# Varying a nanobody against a bacterial cytochrome c

The target is a cytochrome c from Rhodospirillales, possibly a single domain of the full protein.

Target sequence: MGAAGLLVLGTAGTSALQAQEPEFLLYGGKGQTQFLGCLNCSRFDKSSVWNKLGPHGSEFDEATIWSKTGVYGSQYSSLSPWHRHSTEAPEIRDRDGKSYGRFTRNQHGDRTKVESLLWILENYDYVIENLNDVRLEY

Starting nanobody (VHH): EVQLVESGGGLVQPGRSLTLSCAASGFTISTYSVGWYRQAPGKQRELVAAIYGGGIYYADSVKGRFTISRDNAKNSIYLQMNSLRPEDTALYYCAAADYSSSSDDPYWGQGTQVTVSS

Modelled complex:
Amino acid sequence: MGAAGLLVLGTAGTSALQAQEPEFLLYGGKGQTQFLGCLNCSRFDKSSVWNKLGPHGSEFDEATIWSKTGVYGSQYSSLSPWHRHSTEAPEIRDRDGKSYGRFTRNQHGDRTKVESLLWILENYDYVIENLNDVRLEY
Amino acid sequence: EVQLVESGGGLVQPGRSLTLSCAASGFTISTYSVGWYRQAPGKQRELVAAIYGGGIYYADSVKGRFTISRDNAKNSIYLQMNSLRPEDTALYYCAAADYSSSSDDPYWGQGTQVTVSS
């Protein structure tokens, strides 16, 4: 089941019982030290990549993963998740610093095995064309 | 027609206060998340303050000095700016987004200039 199915199983509140997943925190740039947002946080959370007006979720903030011309959002940037061949894509960590692999469209990288995040990577064209619909799932 | 109109900007001395207002028309802001952004010359637009559903956000650079508020009866958003500094100089934009609908990108105003200069 895609990301939508996993998120629908949660209750309306933020309860540990809904997902049993940690927060997936994205770190990019050279050395993966730049915080790029939370991949599975509520669209109302300031850290969320799904927050339409947020510092990590806006299409109009050049520093977000959704900026098509920015260093973290362009399909042609080696530092973005969306470059098909880059080895410098962002890393996924939890709060404790545990790595969940890279958030990257490069299938031959150290790519994450988290299914809901893989769905986003495998369906990037749909996600970017329907971003406001996808945001509603979070 | 949907519109956000900012007002209240101006030229002020450091340490003074300003209140920015943003009047919404063509939609009801009470169901929207709302915010204030600013853009200084040659810099990128940055979020200053926002009201998201059940929470309020402030950028670290303004926390304790700026206060965002909303008056649903007047369909308006405010930014109270105290202890202004030269680095607060920017064009300030009001923004509103419906986080429960996929139909539109955020609405943006045209901006109001705040200049803090000695």
């Amino acid at each position: 089941m895609g990301a939508a199915g996993l998120l629908v199983l949660g209750t309306a509140g933020t309860s540990a019982l809904q997902a049993q997943e940690p927060e997936f925190l994205l770190y990019g740039g050279k050395g993966q030290t730049q915080f790029l947002g939370c991949l599975n946080c509520s669209r109302f959370d300031k850290s969320s990549v799904w927050n339409k007006l947020g510092p990590h979720g806006s299409e109009f903030d050049e520093a977000t993963i959704w900026s098509k011309t920015g260093v973290y959002g362009s399909q042609y940037s080696s530092l973005s998740p969306w470059h098909r061949h880059s080895t410098e894509a962002p890393e996924i960590r939890d709060r404790d610093g545990k790595s969940y692999g890279r958030f990257t469209r490069n299938q031959h990288g150290d790519r994450t095995k988290v299914e809901s995040l893989l769905w986003i990577l495998e369906n990037y064209d749909y996600v970017i064309e329907n971003l406001n619909d996808v945001r509603l799932e979070y | 027609e949907v519109q956000l109109v900012e007002s209240g900007g101006g030229l002020v001395q450091p340490g003074r206060s300003l209140t920015l207002s943003c009047a919404a028309s063509g939609f009801t802001i009470s169901t929207y998340s709302v915010g204030w952004y600013r853009q200084a010359p040659g810099k990128q637009r940055e979020l200053v303050a926002a009201i998201y559903g059940g929470g309020i956000y402030y950028a670290d650079s303004v926390k304790g000095r700026f206060t965002i508020s909303r008056d649903n009866a007047k369909n308006s958003i405010y930014l109270q700016m105290n202890s202004l500094r030269p680095e607060d100089t920017a064009l300030y934009y009001c923004a509103a987004a419906d986080y429960s609908s996929s139909s539109d990108d955020p609405y943006w105003g045209q901006g109001t200039q705040v200049t803090v200069s000695s």

The site is mostly loops. Target residues R43, K46 and K52 offer positive charges, F44, L53 and F60 hydrophobic surface, and E59 and E62 negative charges. N132, D133 and L136 add a helical patch. Numbering runs sequentially along each chain, without an antibody scheme.

All structures and outcomes here are computed rather than measured, with each effect judged by comparing predicted interfaces. Every mutation is in the nanobody, and each variant is built on and compared with the best design so far.

## 1. V34L + A97E

This pair is predicted to be severely damaging. In CDR3, A97 rests against target K52 and L53, while V34 in CDR1 only grazes L53. The variant cannot be placed reliably. Glutamate may be too large or polar beside that leucine, though either mutation could be responsible.

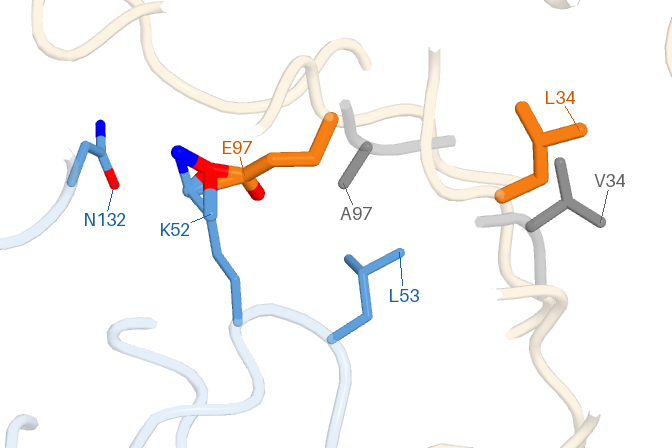
A97E and V34L, with old side chains in gray, new ones in orange, and target K52, L53 and N132 in blue. Here and below, any dashes link polar atoms that lie close in one sampled model; some don't hold up in repeat predictions, and the text doesn't count them.

## 2. Y99D

Y99D reduces predicted binding. This CDR3 tyrosine nestles among target R43, F44, N51, K52 and L53. Aspartate keeps only the F44 contact and a backbone hydrogen bond to R43. Binder S101 gains a backbone hydrogen bond to target K52, apparently too little to replace the ring.

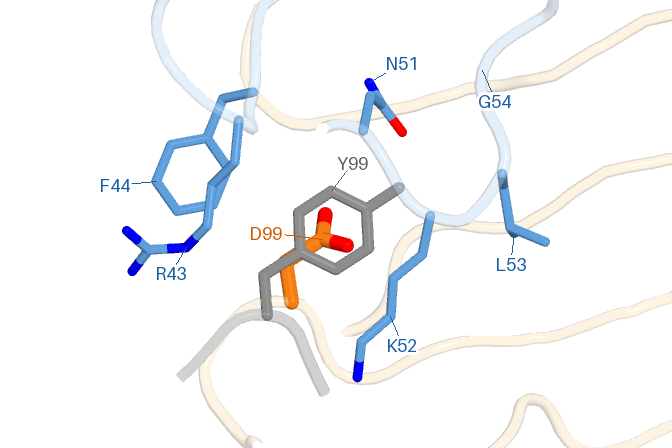
Y99D with target R43, F44 and N51 through G54.

## 3. Y52S

Y52S comes out far behind in the prediction. The CDR2 tyrosine lies against target K46, N51 and L53, a span that serine is probably too short to cover. No dependable binding arrangement emerges.

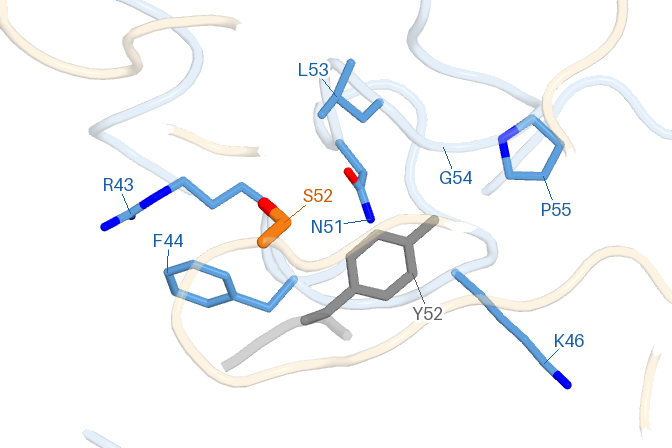
Y52S with target residues including K46, N51 and L53.

## 4. A97W

A97W is computed to be highly unfavorable, and the nanobody's placement becomes uncertain. The space alanine occupies against target K52 and L53 likely cannot hold tryptophan, even though its hydrophobic ring could otherwise suit a leucine neighbor.

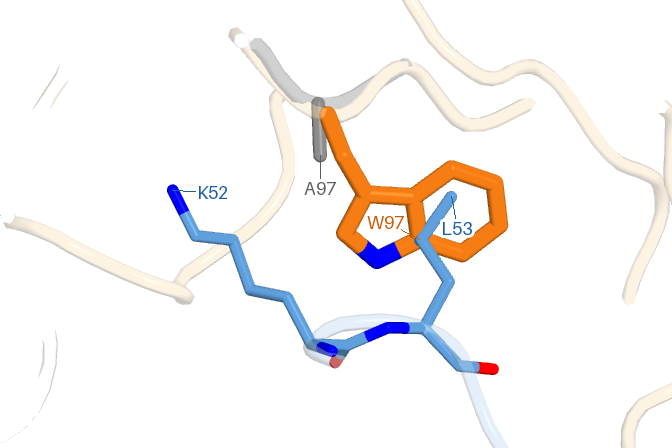
A97W overlaid on the earlier design's pose, with target K52 and L53.

## 5. Y57N

Y57N is expected to hurt badly. In CDR2, Y57 leans on target K46, and aromatic rings make good partners for lysine's long side chain. Asparagine offers much less surface, which may explain why the variant has no convincing fit.

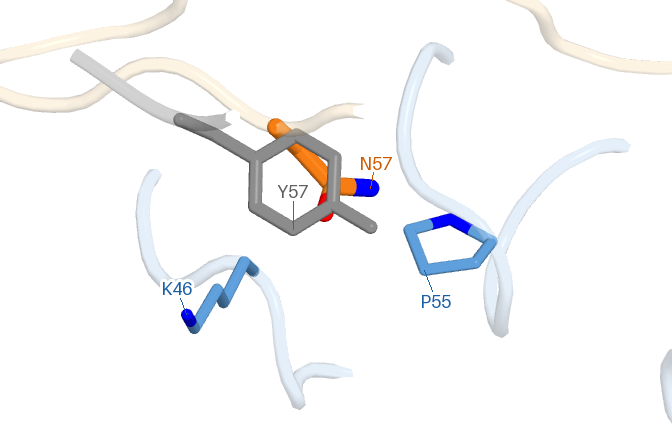
Y57N with target K46 and P55.

## 6. A97Y + S101M

Predicted binding falls sharply with these mutations, leaving no reliable complex. Binder S101 only brushes target K52 and L136, whereas A97 sits directly against K52 and L53. Crowding at 97 would agree with A97W, but methionine's effect is not separated.

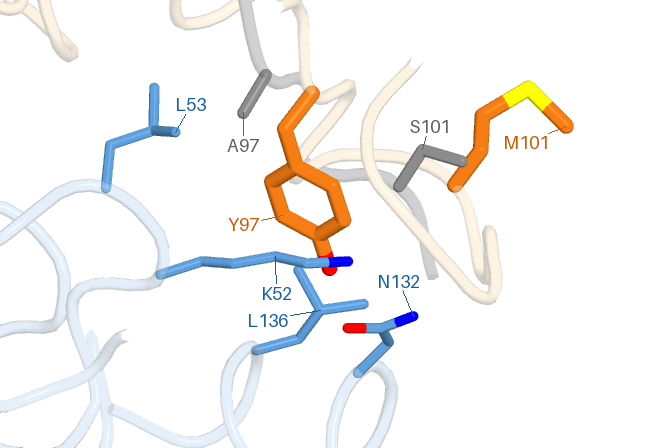
A97Y and S101M with target K52, L53, N132 and L136.

## 7. Y99F

Y99F is computed to be favorable and is carried forward as the best design so far. Removing the hydroxyl gives up hydrogen bonds to target N51 and the L53 backbone. The ring still meets R43, F44, N51, K52 and L53, and the backbone hydrogen bond to R43 survives. Binder S101 also gains a backbone hydrogen bond to target K52.

The ring therefore seems to be what matters. A hydroxyl entering an interface must shed water, and its new hydrogen bonds may not repay that cost.

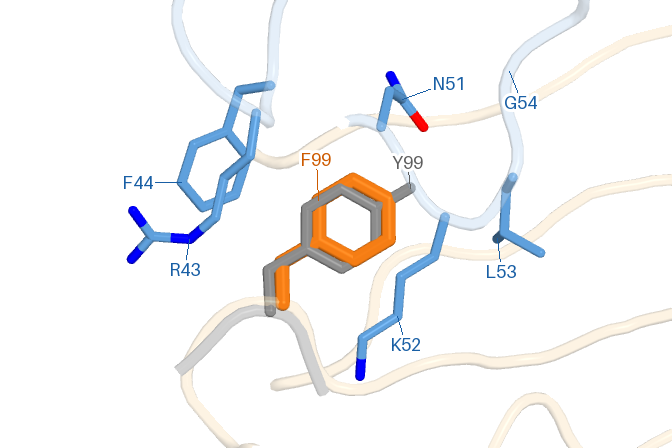
Y99F among target R43, F44 and N51 through G54.

## 8. S33T + S102G

Together these are predicted to be very damaging, with no trustworthy placement. Binder S102 touches target N132 and hydrogen bonds to D133, while S33 skims F44 and L53. Glycine removes the hydroxyl and may loosen CDR3, though threonine's added bulk could also contribute.

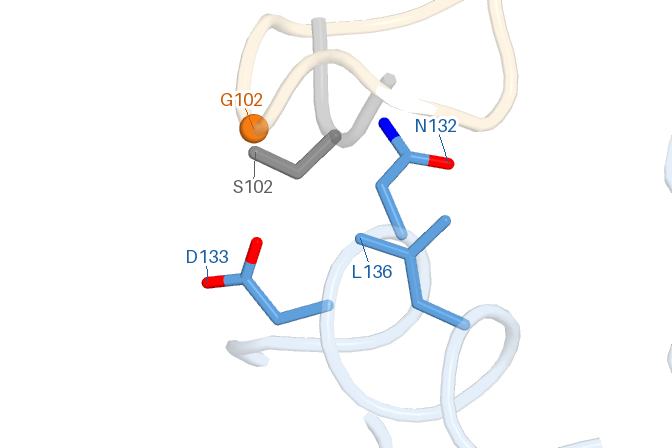
S102G with target N132, D133 and L136.

## 9. Y52H + S100R

This variant trails far behind in the prediction, and its contacts are uncertain. In the best design so far, binder Y52 meets target K46, N51 and L53 and hydrogen bonds to the L53 backbone. Histidine may not reach as far. Meanwhile, arginine at 100 could be repelled by nearby target R43.

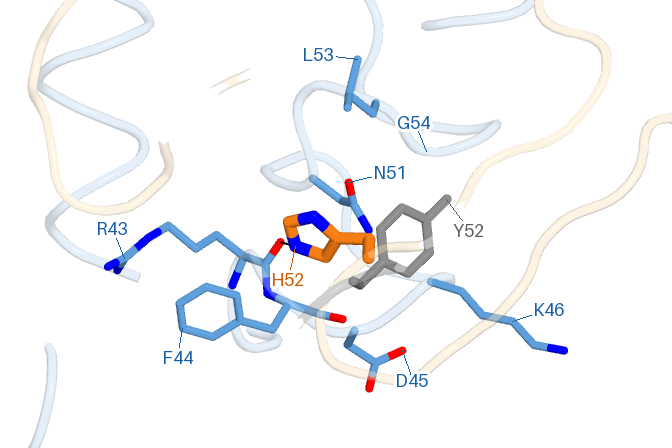
Y52H with target residues including K46, N51 and L53.

## 10. G35P + S103D

The computed effect is strongly unfavorable, and no clear binding mode remains. Binder G35 lightly touches target L53, and S103 makes a backbone hydrogen bond to target N132. Proline could distort the strand at 35, or the added charge could disturb CDR3.

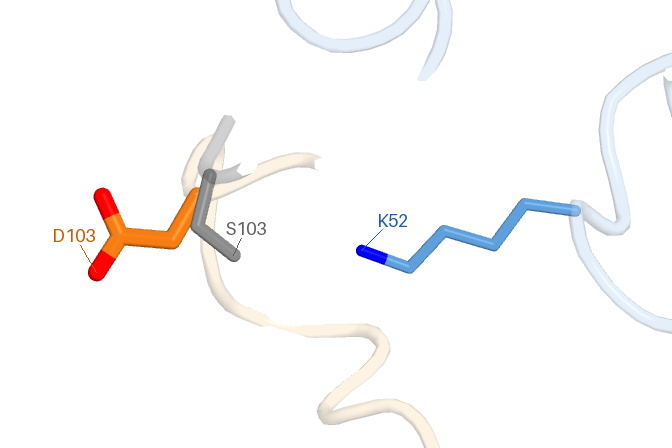
S103D with target K52.

## 11. F99P

F99P is expected to hurt. Like aspartate earlier, proline retains the backbone hydrogen bond to target R43 and contact with F44, but loses N51, K52 and L53. Binder Y52 picks up contact with target G54, which seems a poor exchange for the aromatic ring.

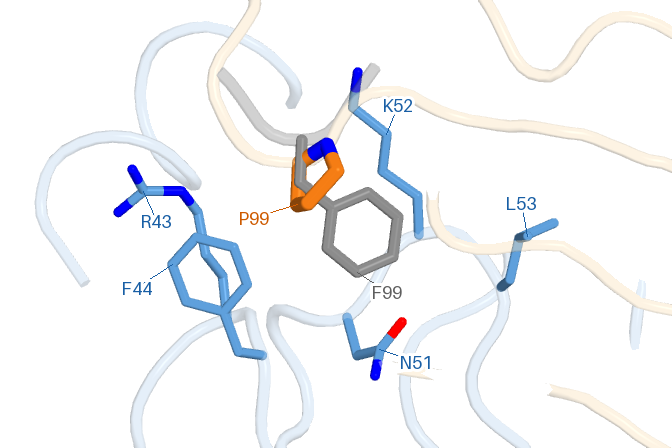
F99P with target R43, F44, N51, K52 and L53.

## 12. A97W

With F99 now in place, A97W again greatly reduces predicted binding and yields no credible fit. Dropping the hydroxyl at 99 apparently frees no useful room where alanine meets target K52 and L53.

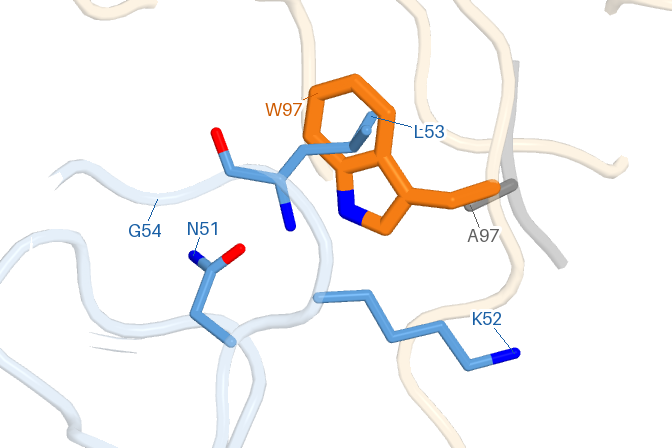
A97W laid onto the earlier design's pose, with target N51 through G54.

## 13. S33L + G35W

These CDR1 mutations are predicted to be highly damaging. Both original residues are small and just reach target L53, with S33 also grazing F44. Larger side chains might block the target loop's approach, but the variant's structure is too uncertain to confirm it.

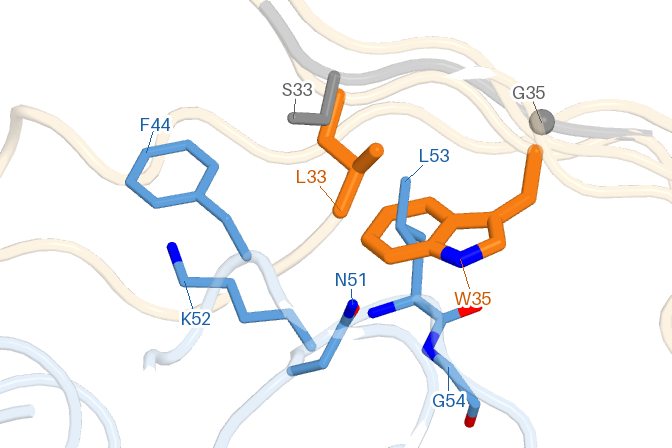
G35W and S33L overlaid on the earlier design's pose, with target F44 and N51 through G54.

## 14. F99I + S103N

This combination is computed to be very unfavorable, without a dependable pose. Branched isoleucine may fit poorly where the flat ring lies among target R43, F44 and N51 through L53. Binder S103 bonds to target N132 through its backbone, which asparagine could in principle preserve, but neither mutation is tested alone.

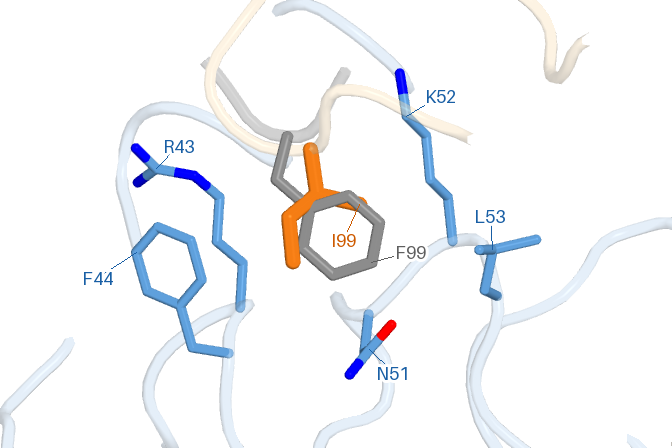
F99I with target R43, F44, N51, K52 and L53.

## 15. S103E + D104L

The pair comes out behind in the prediction. Position 103 loses its backbone hydrogen bond to target N132 and finds no lasting partner. Position 104 trades a faint N132 contact for a backbone hydrogen bond to target K52, suggesting that CDR3 shifts away from the helical patch.

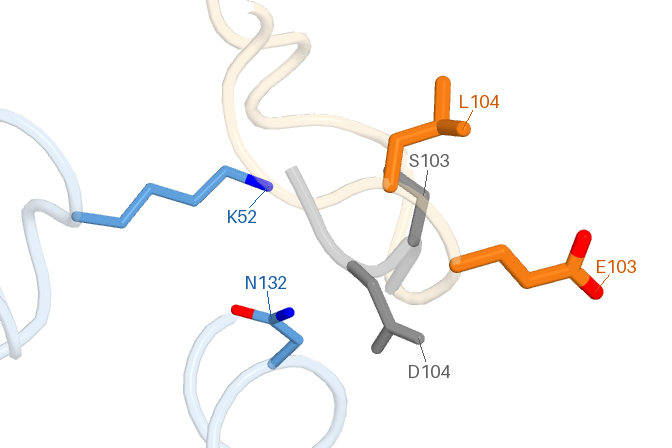
D104L and S103E with target K52 and N132.

## 16. F99Y + D105E

Predicted binding is much reduced here. Tyrosine recovers its hydrogen bonds to target N51 and L53, but target K52 loses both its salt bridge with binder D105 and its hydrogen bond with the binder S101 backbone. The longer E105 merely grazes target N132. Tyrosine already ranked below phenylalanine, and the lost salt bridge plausibly adds to the cost.

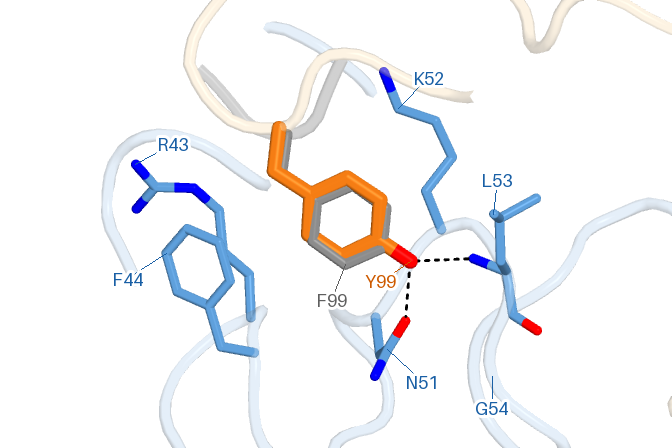
F99Y with target R43, F44 and N51 through G54.

## 17. D98S + F99Y

This pairing is expected to hurt greatly and cannot be positioned with confidence. Binder D98 bonds to target K52 through its backbone, which serine also has, so the contacts do not explain the size of the drop. Aspartate may help shape CDR3, with its loss compounding the return to tyrosine.

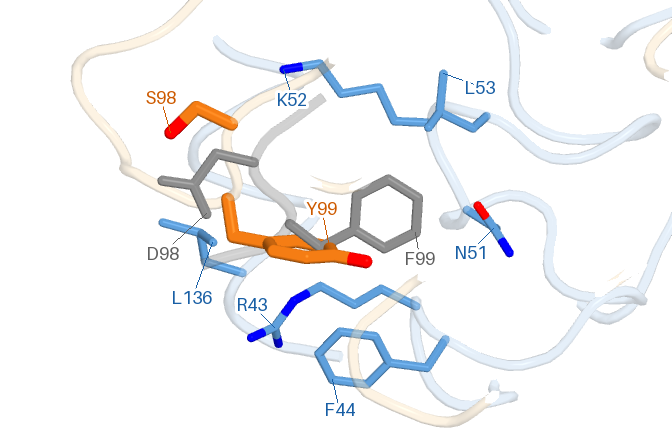
F99Y and D98S with target residues including R43, F44, K52 and L53.

## 18. I56T + S100D

These mutations are predicted to be advantageous, and both are kept. Where S100 only brushed target R43 and L136, D100 forms a salt bridge with R43. In CDR2, I56 had no consistent target contact and T56 lightly touches target K46. Binder Y37 loses its packing against target L53 but keeps its hydrogen bond. Charge pairing is a plausible source of the gain, although the two mutations are not separated.

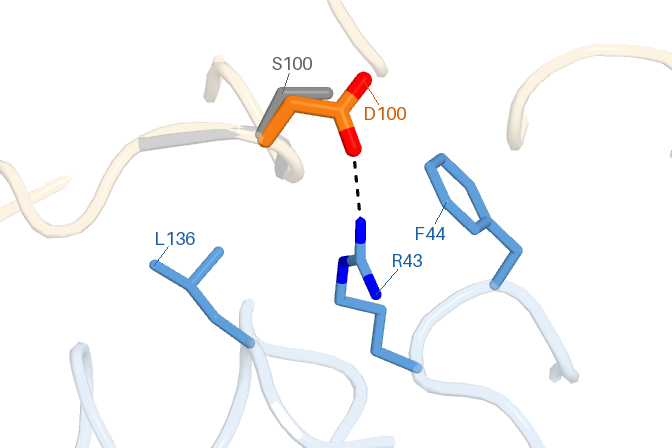
S100D with target R43, F44 and L136.

## What this target wants from a binder

The best design overall carries I56T + Y99F + S100D. It comes out far ahead of the start in the prediction, with a moderately confident interface.

Final sequence: EVQLVESGGGLVQPGRSLTLSCAASGFTISTYSVGWYRQAPGKQRELVAAIYGGGTYYADSVKGRFTISRDNAKNSIYLQMNSLRPEDTALYYCAAADFDSSSDDPYWGQGTQVTVSS

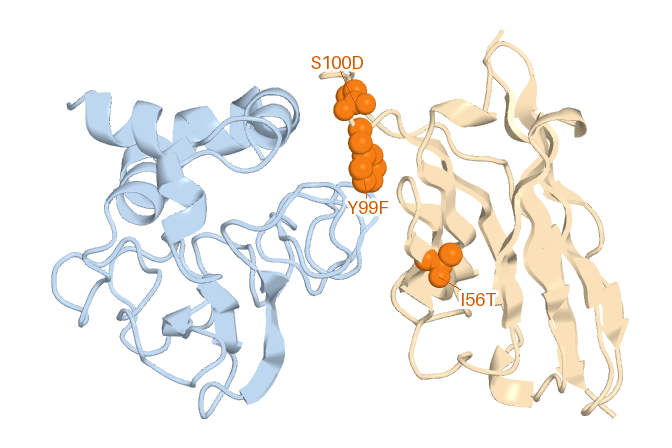
The final complex, with the target in pale blue, the binder in pale orange and the side chains changed from the start as orange spheres.

The predictions favor an aromatic core around the target's loops. Phenylalanine does best of the residues tried at binder position 99, spanning target R43, F44 and N51 through L53. Tyrosines at binder positions 52 and 57 cover target K46, and a small alanine at 97 fits against target K52 and L53.

Around that core, the evidence comes from paired mutations and is less certain. It favors aspartate at binder position 100 facing target R43, together with threonine at 56, and serine at 102 facing target D133. It also supports keeping binder D98, S103, D104 and D105.

The changes to avoid, by these predictions, are removing the rings at 52, 57 or 99 and adding bulk at 97. Larger residues at 33 and 35, and a positive charge at 100, are probably unwelcome too.